The starting design was an antibody Fv modelled against a pyridoxamine 5'-phosphate oxidase family protein from a Thermoleophilaceae bacterium, where it lay across two helical stretches and their neighbouring loops.

Target sequence: MAAANLAELPGWARELLERSPVGHLSYLDDRGRPRVLPVTFAVVGEDLWTAIDQKPKRKPADKIARVRYLRRRPQAALCVDHYEDDWSRLAWVQVMASVEVSEAAGGEGSSGLEALRAKYGHYVDDPPDGPFLSLRPERVLCWRASED

Starting design: VH: DVQLQESGPSLVKPSQTLSLTCSVTGDYGGNDYWSWIRKFPGNRLEYMGYVSDDGKTGYNPSLKSRISITRDTSKNQYYLDLNSVTTEDTATYYCANLQFGYWGQGTLVTVSA VL: DIVLTQSPATLSVTPGNSVSLSCRASQSIKGALHWYQQKSHESPRLLIKASSILQSGIPSRFSGSGSGTDFTLSINSVETEDFGMYFCQQFGTSLGTFGGGTKLEIK

Predicted complex (target, then binder):
């Protein structure tokens, strides 16, 4: 199934995005090569929010490079899935999105940070510092085995 | 589709321990937090405490000496023990995952002689 | 401890009118506030997450706003199924707290 935004998703696909603790974020580096990594994320209305990096790495150069890549090529994909050995229960959602990098979590940006804190208990007292990515979906694909 | 169900006695005598079980179905797993909340006569809600899937707990200070929340993740069950109850512990008890807004149906527990 | 004060305690309204319910925190919780509805003999239902995020399946006549210490739940054009208890709940700390509730009743 294909949709233009999160509001057009079937309920099961929206729930998969809401509940899944890990998404796999993909983007291009400065040579146009694909990168992919696991991220925490939260749904905020029609957008998805994630922090670029968080402790324990403590490597500012990694954050700087990722910010540079995404500012130069502000397109990303987020894949979220459910896997188990009963393959009749497999499912995934793939969100292709434009990306905005945000330095500040205050003001209006507090919705993204607060959504992350609501989803991840570890963030209540030790929130990510930022920068943050706001993903605006442009195309969403979803599939589950129970439907074909 | 996550479902929560409380079970346990509906009547407990003063000075006894109130023991309740929360059974969770449809859980995919994760780093979730499972809470116990109670509603008194008069519609006041009180947050009692939580246990996380990785075993961390937190308890309301007003209950700290009397409360224990434990888990058996192999059964997807979470347990509330409240010691030394009085009639003021009469309430409807809920288990919940407040991260995602899932609540059980609630179970009324009456404490009386 | 973060204390949440909800006002008014009871609000009588004729269906079709709009209302606002207040929740005030004893200290800043930024946007870390949820709104719940509880009808008679039902479990609480999450309406608004993190001050302003309307939950899937909740009618668009519900909205939330506020940050810091002052929060508002608004219901535009109240319908008969909307009456019941409304609670705010903070998650600015790992131990949540609930407000005392507002009873919305039909006039």
């Amino acid at each position: 199934m294909a949709a233009a935004n999160l509001a057009e998703l079937p309920g099961w696909a929206r729930e998969l995005l809401e509940r899944s603790p890990v998404g796999h974020l993909s983007y291009l580096d400065d040579r146009g090569r694909p990168r992919v990594l696991p991220v925490t994320f939260a749904v905020v209305g029609e957008d998805l929010w994630t922090a670029i990096d968080q402790k324990p790495k403590r490597k500012p150069a990694d954050k700087i490079a990722r910010v540079r890549y995404l500012r130069r090529r502000p397109q990303a994909a987020l894949c979220v899935d459910h896997y188990e050995d009963d393959w009749s229960r497999l499912a995934w959602v793939q969100v292709m999105a434009s990306v905005e990098v945000s330095e500040a979590a205050g003001g209006e940006g507090s919705s993204g940070l607060e959504a992350l804190r609501a989803k991840y208990g570890h963030y209540v007292d030790d929130p990510p510092d930022g920068p943050f990515l706001s993903l605006r979906p442009e195309r969403v694909l979803c599939w589950r085995a129970s439907e074909d | 589709d996550v479902q929560l169900q409380e079970s346990g006695p509906s009547l407990v005598k003063p000075s006894q321990t109130l023991s309740l079980t929360c059974s969770v179905t449809g859980d995919y797993g994760g780093n979730d937090y499972w809470s116990w909340i109670r509603k008194f006569p008069g519609n006041r809600l009180e947050y009692m405490g939580y246990v996380s899937d990785d075993g961390k707990t937190g308890y309301n200070p007003s209950l700290k000496s009397r409360i224990s929340i434990t888990r058996d993740t192999s059964k997807n069950q979470y347990y509330l023990d409240l010691n030394s109850v009085t009639t003021e512990d009469t309430a409807t008890y809920y288990c919940a995952n407040l991260q995602f807004g899932y609540w059980g149906q609630g179970t009324l527990v009456t404490v009386s002689a | 401890d973060i204390v949440l004060t909800q006002s008014p305690a009871t609000l009588s309204v004729t269906p079709g009118n709009s209302v606002s319910l207040s929740c005030r925190a004893s200290q800043s919780i930024k946007g870390a506030l949820h709104w719940y509805q509880q009808k008679s003999h039902e479990s609480p239902r999450l309406l608004i997450k993190a001050s302003s995020i309307l939950q899937s399946g909740i009618p668009s006549r519900f909205s939330g706003s506020g940050s810091g210490t002052d929060f508002t739940l608004s219901i535009n054009s109240v319908e008969t199924e909307d009456f019941g208890m409304y609670f705010c709940q903070q998650f600015g700390t790992s131990l949540g707290t609930f407000g005392g509730g507002t009873k919305l009743e039909i006039k």

All structures and effects of sequence changes were inferred from computed predictions, not measured. Numbering runs sequentially along each chain, not by an antibody scheme. Binder residues are marked heavy or light, and all others belong to the target.

On one stretch, Arg19 was surrounded by heavy Val2, Phe100 and Tyr102 and formed salt bridges with heavy Asp27 and Asp32. On the other, light Ala50 rested against Glu114, and light Phe91 covered Arg117 and Ala118. Hydrogen bonds joined heavy Gln99 to the Lys119 backbone, and the light Gly92 backbone to Arg117. Each trial was compared with the parent, the best design up to that point.

Trial 1 made light K30I in CDR-L1, where the lysine only grazed Glu114. Under this change, predicted affinity moved sharply downward. The variant could not be placed reliably on the target. Losing a positive charge near the glutamate may have mattered, although so faint a contact hardly explained so large a loss.

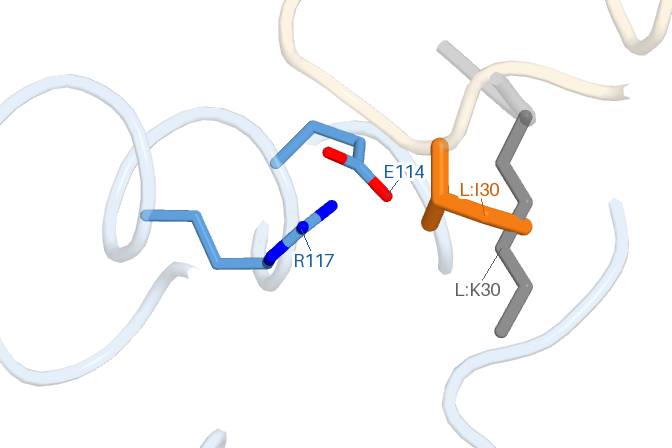
Light K30I is shown near Glu114 and Arg117, with the old side chain gray, the new one orange and target residues blue. Throughout, dashed lines are the polar contacts of just the one model drawn; the text goes by what most predictions agree on, which may be fewer bonds.

Trial 2 combined heavy D53Y + light S28D, at positions with no persistent target contact. With these introduced, predicted affinity rose, and the variant became the parent. Heavy Tyr53, in CDR-H2, lay against His122 and hydrogen-bonded to it, while light Asp28 stayed out of contact. The tyrosine's longer reach offered a plausible explanation, but neither change was tested alone.

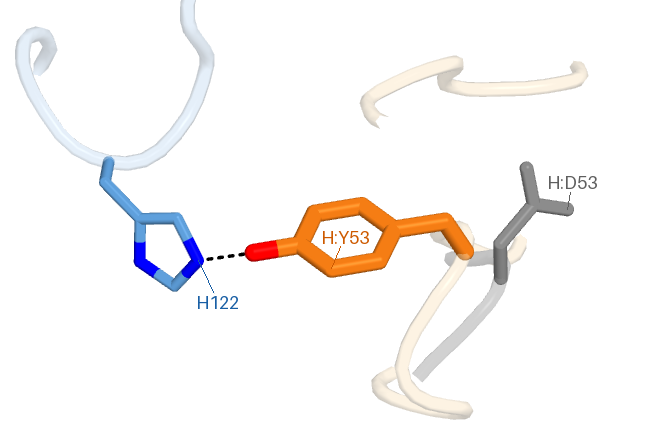
Heavy D53Y is shown with target His122.

Trial 3 tried heavy G29I + D54H. The glycine, in CDR-H1, brushed Arg19 and Pro21, and the aspartate had no lasting partner. The parent was predicted to be by far the better binder and was kept. No dependable pose emerged, so contacts could not show whether added bulk, lost glycine flexibility or the removed charge was responsible.

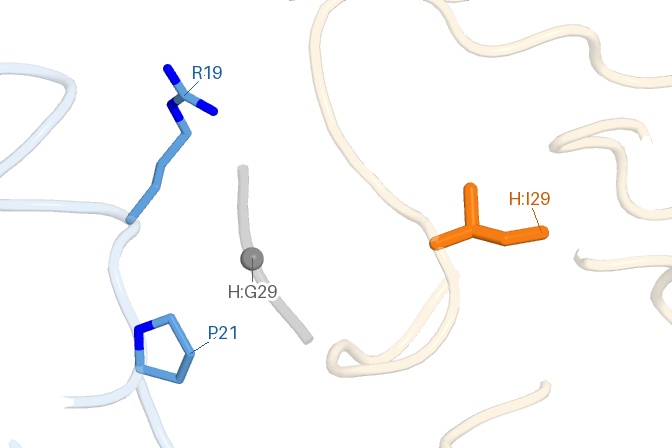
Heavy G29I is shown beside target Arg19 and Pro21.

Trial 4 made heavy F100A in CDR-H3, whose ring lay against Glu18, Arg19 and Lys119. Under this change, modelled affinity moved downward, and the parent stayed. The alanine scarcely reached Arg19, and heavy Val2 also lost its contact with that residue. The ring had probably filled space between the two target stretches that a methyl group could not.

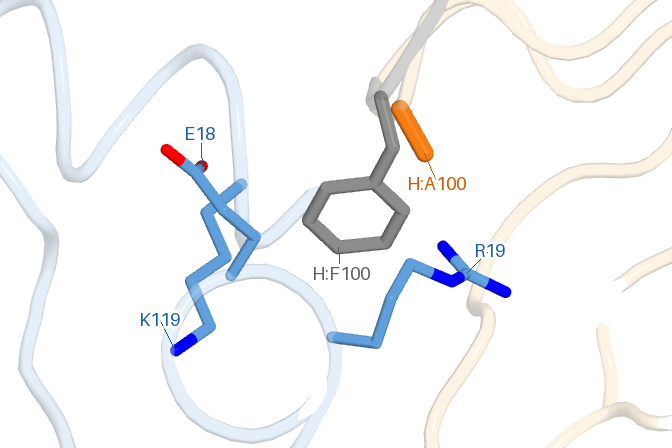
Heavy F100A is shown among target Glu18, Arg19 and Lys119.

Trial 5 made light F91A in CDR-L3, where the parent's ring contacted Glu114, Arg117 and Ala118. With alanine introduced, predicted affinity fell steeply, and the change was dropped. The binder no longer had a well-defined placement, suggesting that the ring's broad contact with this helix anchored the light chain.

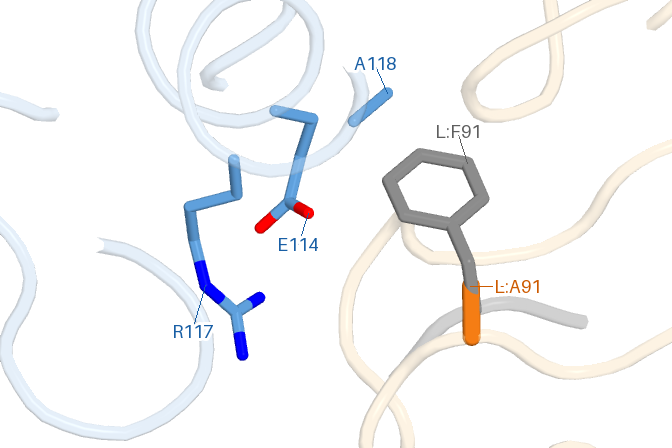
Light F91A is shown with target Glu114, Arg117 and Ala118.

Trial 6 paired heavy F100W + light A32H. The phenylalanine sat against Glu18, Arg19 and Lys119, while the alanine lightly touched Glu114 and Arg117. The parent was expected to bind much better and was retained. The variant's position was uncertain. Both replacements were larger, so crowding was plausible at either site.

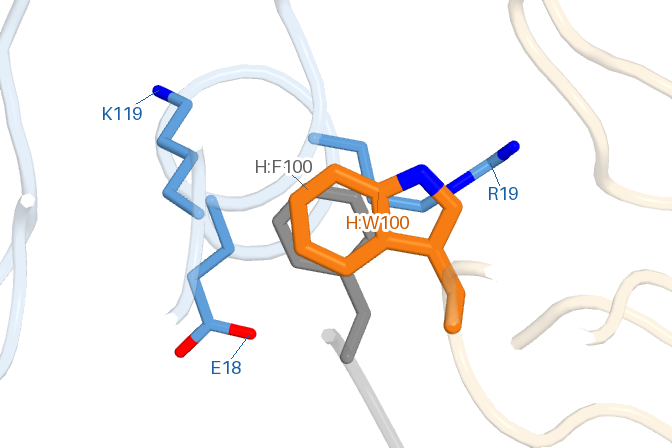
Heavy F100W is shown with target Glu18, Arg19 and Lys119.

Trial 7 returned to the ring over Glu114, Arg117 and Ala118 with light F91I. Under this change, computed affinity moved far downward, leaving the parent in place. As with alanine, no reliable pose was found. Hydrophobicity alone appeared insufficient here, perhaps because a shorter, branched side chain could not cover the helix as a flat ring did.

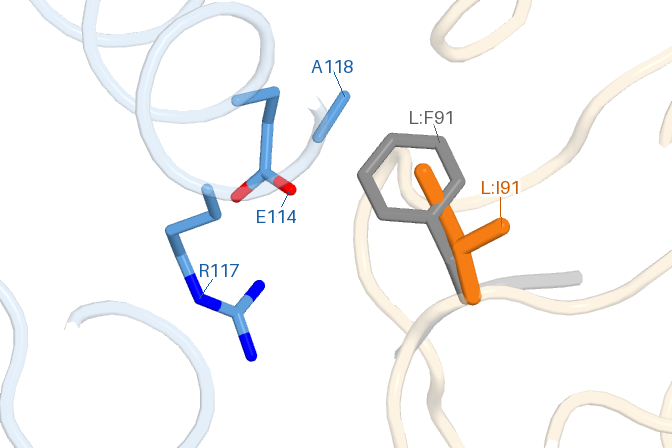
Light F91I is shown beside target Glu114, Arg117 and Ala118.

Trial 8 combined heavy Y53L + F100Y with light G31A + A32L. Heavy Tyr53 had hydrogen-bonded to His122, and heavy Phe100 had contacted Glu18, Arg19 and Lys119. Both light residues skimmed Glu114, and the alanine also skimmed Arg117. With these introduced, predicted affinity fell greatly, and the set was discarded. Without a trustworthy pose, the loss of the His122 bond could not be separated from possible crowding at the other positions.

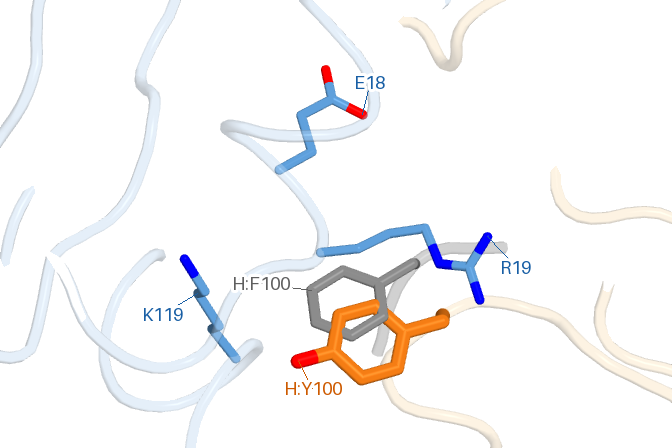
Heavy F100Y is shown among target Glu18, Arg19 and Lys119.

Trial 9 made heavy Y102N in CDR-H3, where the tyrosine both leaned on Arg19 and hydrogen-bonded to it. The parent was outperformed in predicted binding, and the variant replaced it. Heavy Asn102 kept the hydrogen bond without the packing, while light Lys49 lost a salt bridge to Glu18. A small polar group apparently sufficed here, but the contacts did not explain the gain.

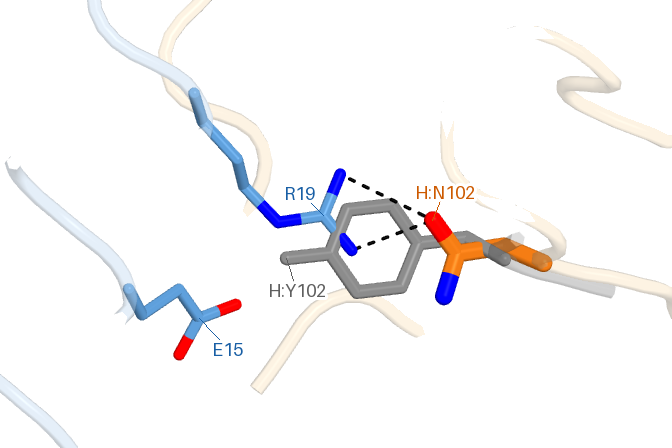
Heavy Y102N is shown with target Glu15 and Arg19.

Trial 10 joined heavy Y28F + F100T with light I53L + T93S. Heavy Tyr28 had rested on Leu16 and Arg19, heavy Phe100 on Arg19 and Lys119, and light Ile53 on Val44, while light Thr93 grazed Val124 and Asp125. Under these changes, predicted affinity moved steeply downward, and none was kept. The binding arrangement was unresolved. Removing the heavy Phe100 ring may have contributed, as in trial 4, though the more conservative changes could not be cleared.

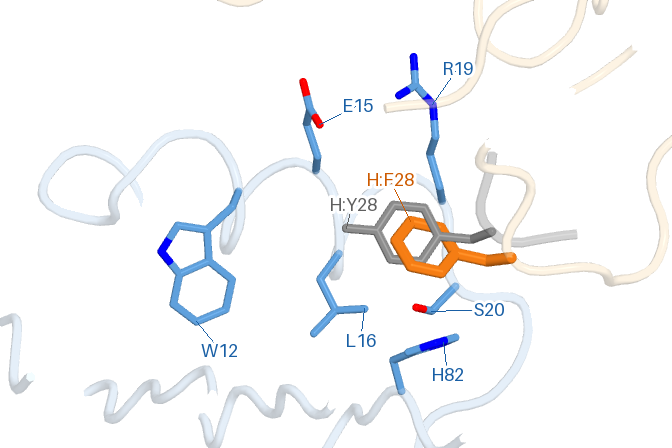
Heavy Y28F is shown with target residues including Leu16, Arg19 and His82.

Trial 11 tried heavy G29W + F100H. The glycine just reached Pro21, and the phenylalanine lay against Arg19 and Lys119. With the pair introduced, modelled affinity fell sharply, and the parent stood. Heavy Trp29 spread over Leu16, Arg19, Ser20 and Pro21, heavy His100 contacted Arg19 but not Lys119, and heavy Asp32 gained a salt bridge to Arg19. However, heavy Tyr28 came away from Leu16 and Arg19, and light Ile53 from Val44. The new contacts may have cost more in displaced packing than they returned.

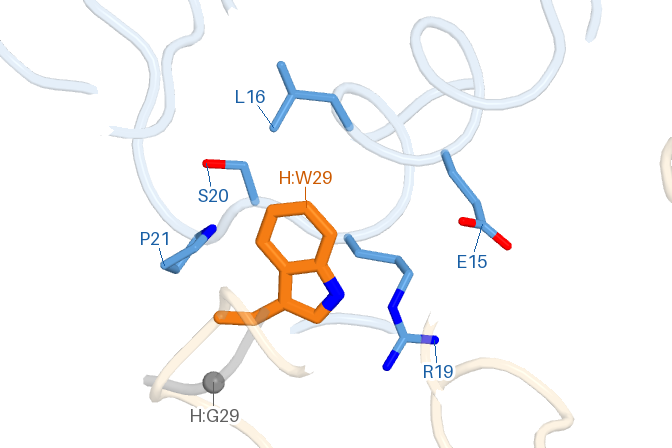
Heavy G29W is shown beside target Glu15, Leu16, Arg19, Ser20 and Pro21.

Trial 12 combined heavy D27Q + G29W + Y33E with light G96K. In the parent, heavy Gly29 brushed Pro21 and heavy Tyr33 rested on Gly121, while the other two had no stable contact. The variant was predicted to outperform the parent, and all four changes were carried forward. Heavy Gln27 hydrogen-bonded to His82, and heavy Trp29 covered Arg19, Ser20 and Pro21. Heavy Glu33 only grazed Gly121, and light Lys96 found no steady partner. The contrast with trial 11 suggested that the tryptophan's value depended on the residues accompanying it.

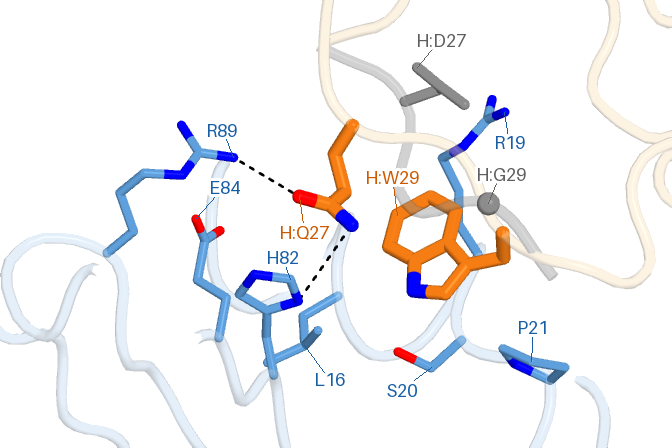
Heavy G29W + D27Q are shown with target residues including Arg19, Ser20, Pro21 and His82.

Trial 13 made heavy Q27D + N31H + F100Y + N102Y. Heavy Gln27 had hydrogen-bonded to His82, and heavy Asn102 to Arg19. Heavy Asn31 had touched Pro21 and bonded to the Lys119 backbone, and heavy Phe100 had contacted Arg19 and Lys119. Under these changes, expected affinity moved downward, and the parent was kept. Heavy Asp27 formed a salt bridge with Arg19, and heavy His31 bonded to that residue's backbone. Heavy Tyr100 preserved the ring's contacts, and heavy Tyr102 bonded to Glu15 and lay on Arg19, which heavy Val2 no longer did. Gathering more groups around Arg19 perhaps failed to repay the bonds lost at His82 and Lys119.

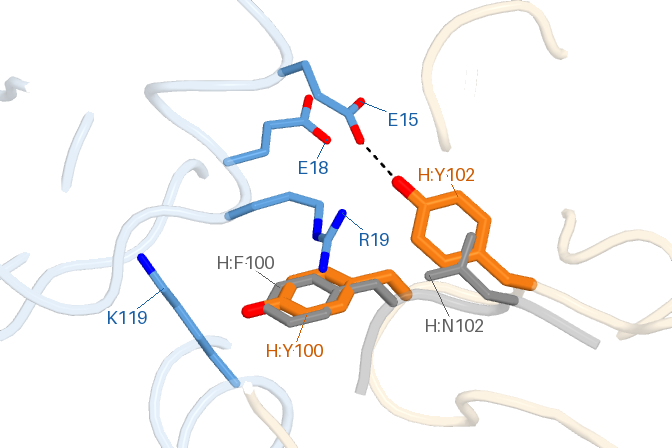
Heavy F100Y + N102Y are shown with target Glu15, Glu18, Arg19 and Lys119.

Trial 14 tried light A50K + T93H. The alanine, in CDR-L2, sat against Glu114, and the threonine skimmed Val124 and Asp125. With these introduced, predicted affinity fell a long way, and both were dropped. No convincing pose remained. Although lysine could in principle pair with the glutamate, it may have lacked room, and the histidine could equally have been at fault.

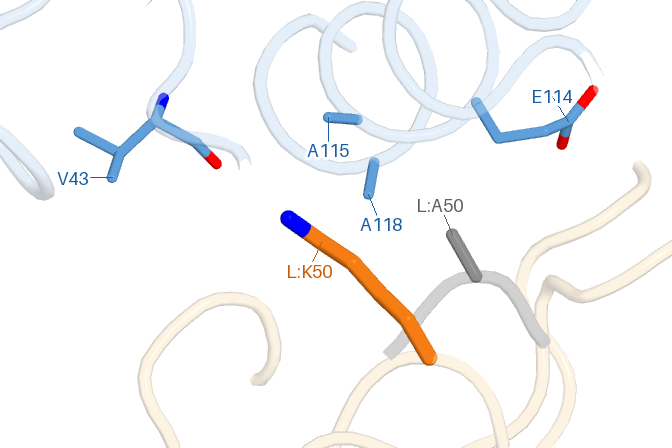
Light A50K is shown near target Val43, Glu114, Ala115 and Ala118.

Trial 15 paired heavy F100H + light F91Y. The heavy ring had contacted Arg19 and Lys119, and the light ring Arg117 and Ala118. The parent was outperformed in modelled binding, and the variant took its place. Light Tyr91 retained the packing and added a hydrogen bond to the Glu114 backbone. Heavy His100 lay on Arg19, and heavy Trp29 gained contact with His82. Adding a hydroxyl while keeping the ring plausibly helped, but its effect was not isolated from the histidine's.

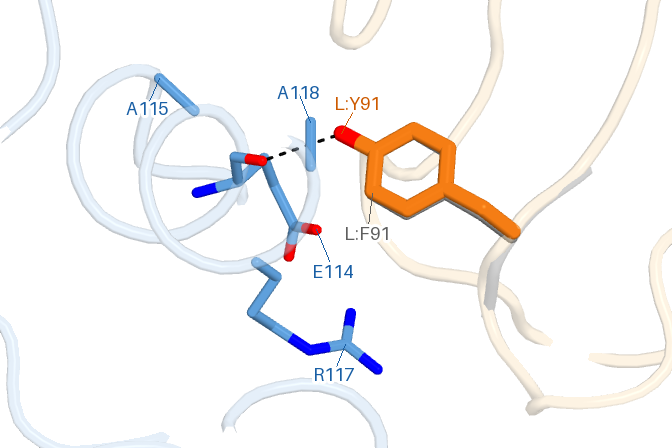
Light F91Y is shown with target Glu114, Ala115, Arg117 and Ala118.

Trial 16 combined heavy E33H + H100G with light H34S + Y91T. Heavy Glu33 had grazed Gly121, and light His34 had grazed Ala118. Heavy His100 had rested on Arg19, and light Tyr91 had engaged Glu114, Arg117 and Ala118. Under these changes, predicted affinity moved far downward, and the parent remained. The variant had no reliable placement. Removing both central rings was a likely cause, consistent with trials 4, 5 and 7.

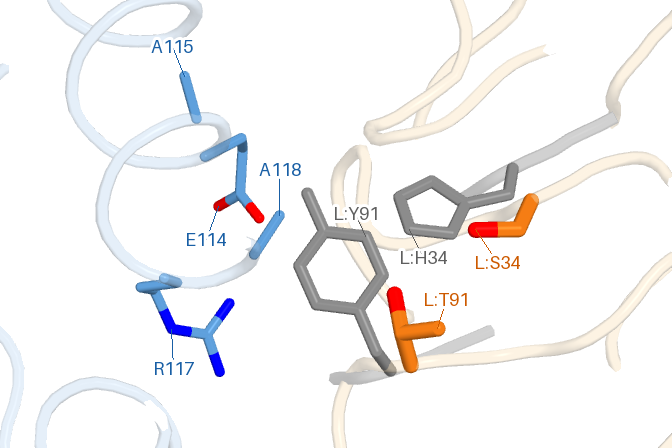
Light Y91T + H34S are shown beside target Glu114, Ala115, Arg117 and Ala118.

The best design overall came from trial 15. It carried heavy D27Q + G29W + Y33E + D53Y + F100H + Y102N and light S28D + F91Y + G96K, and was predicted to bind far better than the start, with a confidently modelled interface. In that model, heavy Gln27 bonded to Arg89 instead of His82, light Lys49 paired with Glu18, and heavy Tyr53 was no longer among the contacts.

Final design: VH: DVQLQESGPSLVKPSQTLSLTCSVTGQYWGNDEWSWIRKFPGNRLEYMGYVSYDGKTGYNPSLKSRISITRDTSKNQYYLDLNSVTTEDTATYYCANLQHGNWGQGTLVTVSA VL: DIVLTQSPATLSVTPGNSVSLSCRASQDIKGALHWYQQKSHESPRLLIKASSILQSGIPSRFSGSGSGTDFTLSINSVETEDFGMYFCQQYGTSLKTFGGGTKLEIK

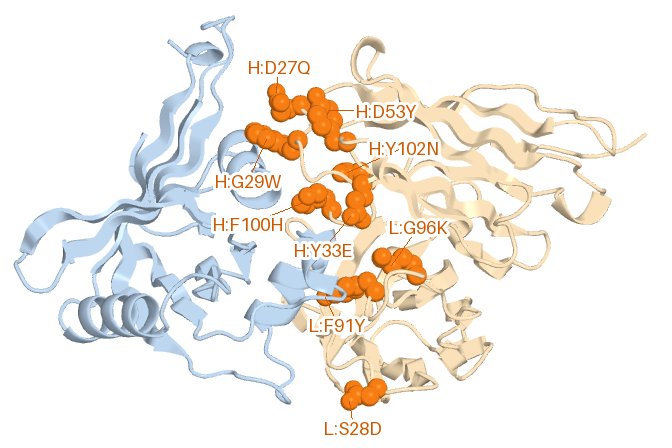
The final complex is shown with the target pale blue, the binder pale orange and side chains that differ from the start as orange spheres.

The predictions favored a binder that held both the Arg19 region and the helix from Glu114 to Lys119. The clearest preference was an aromatic ring at light 91, over Arg117 and Ala118, where tyrosine could also bond to the Glu114 backbone. Heavy 100 was best served by a modest ring against Arg19, either phenylalanine or, in the final setting, histidine. Asparagine was preferred to tyrosine at heavy 102. Tryptophan at heavy 29 could cover the surface around Pro21, though only some combinations containing it improved. Polar residues at heavy 31 and 99 supplied bonds to the Lys119 backbone.

The predictions disfavored removing the ring at light 91 or heavy 100, and replacing light Lys30 with isoleucine. Larger residues at light 32 and 50 also looked risky, although they appeared only alongside other changes. Extra contacts around Arg19 were not favored when established contacts elsewhere were lost with them.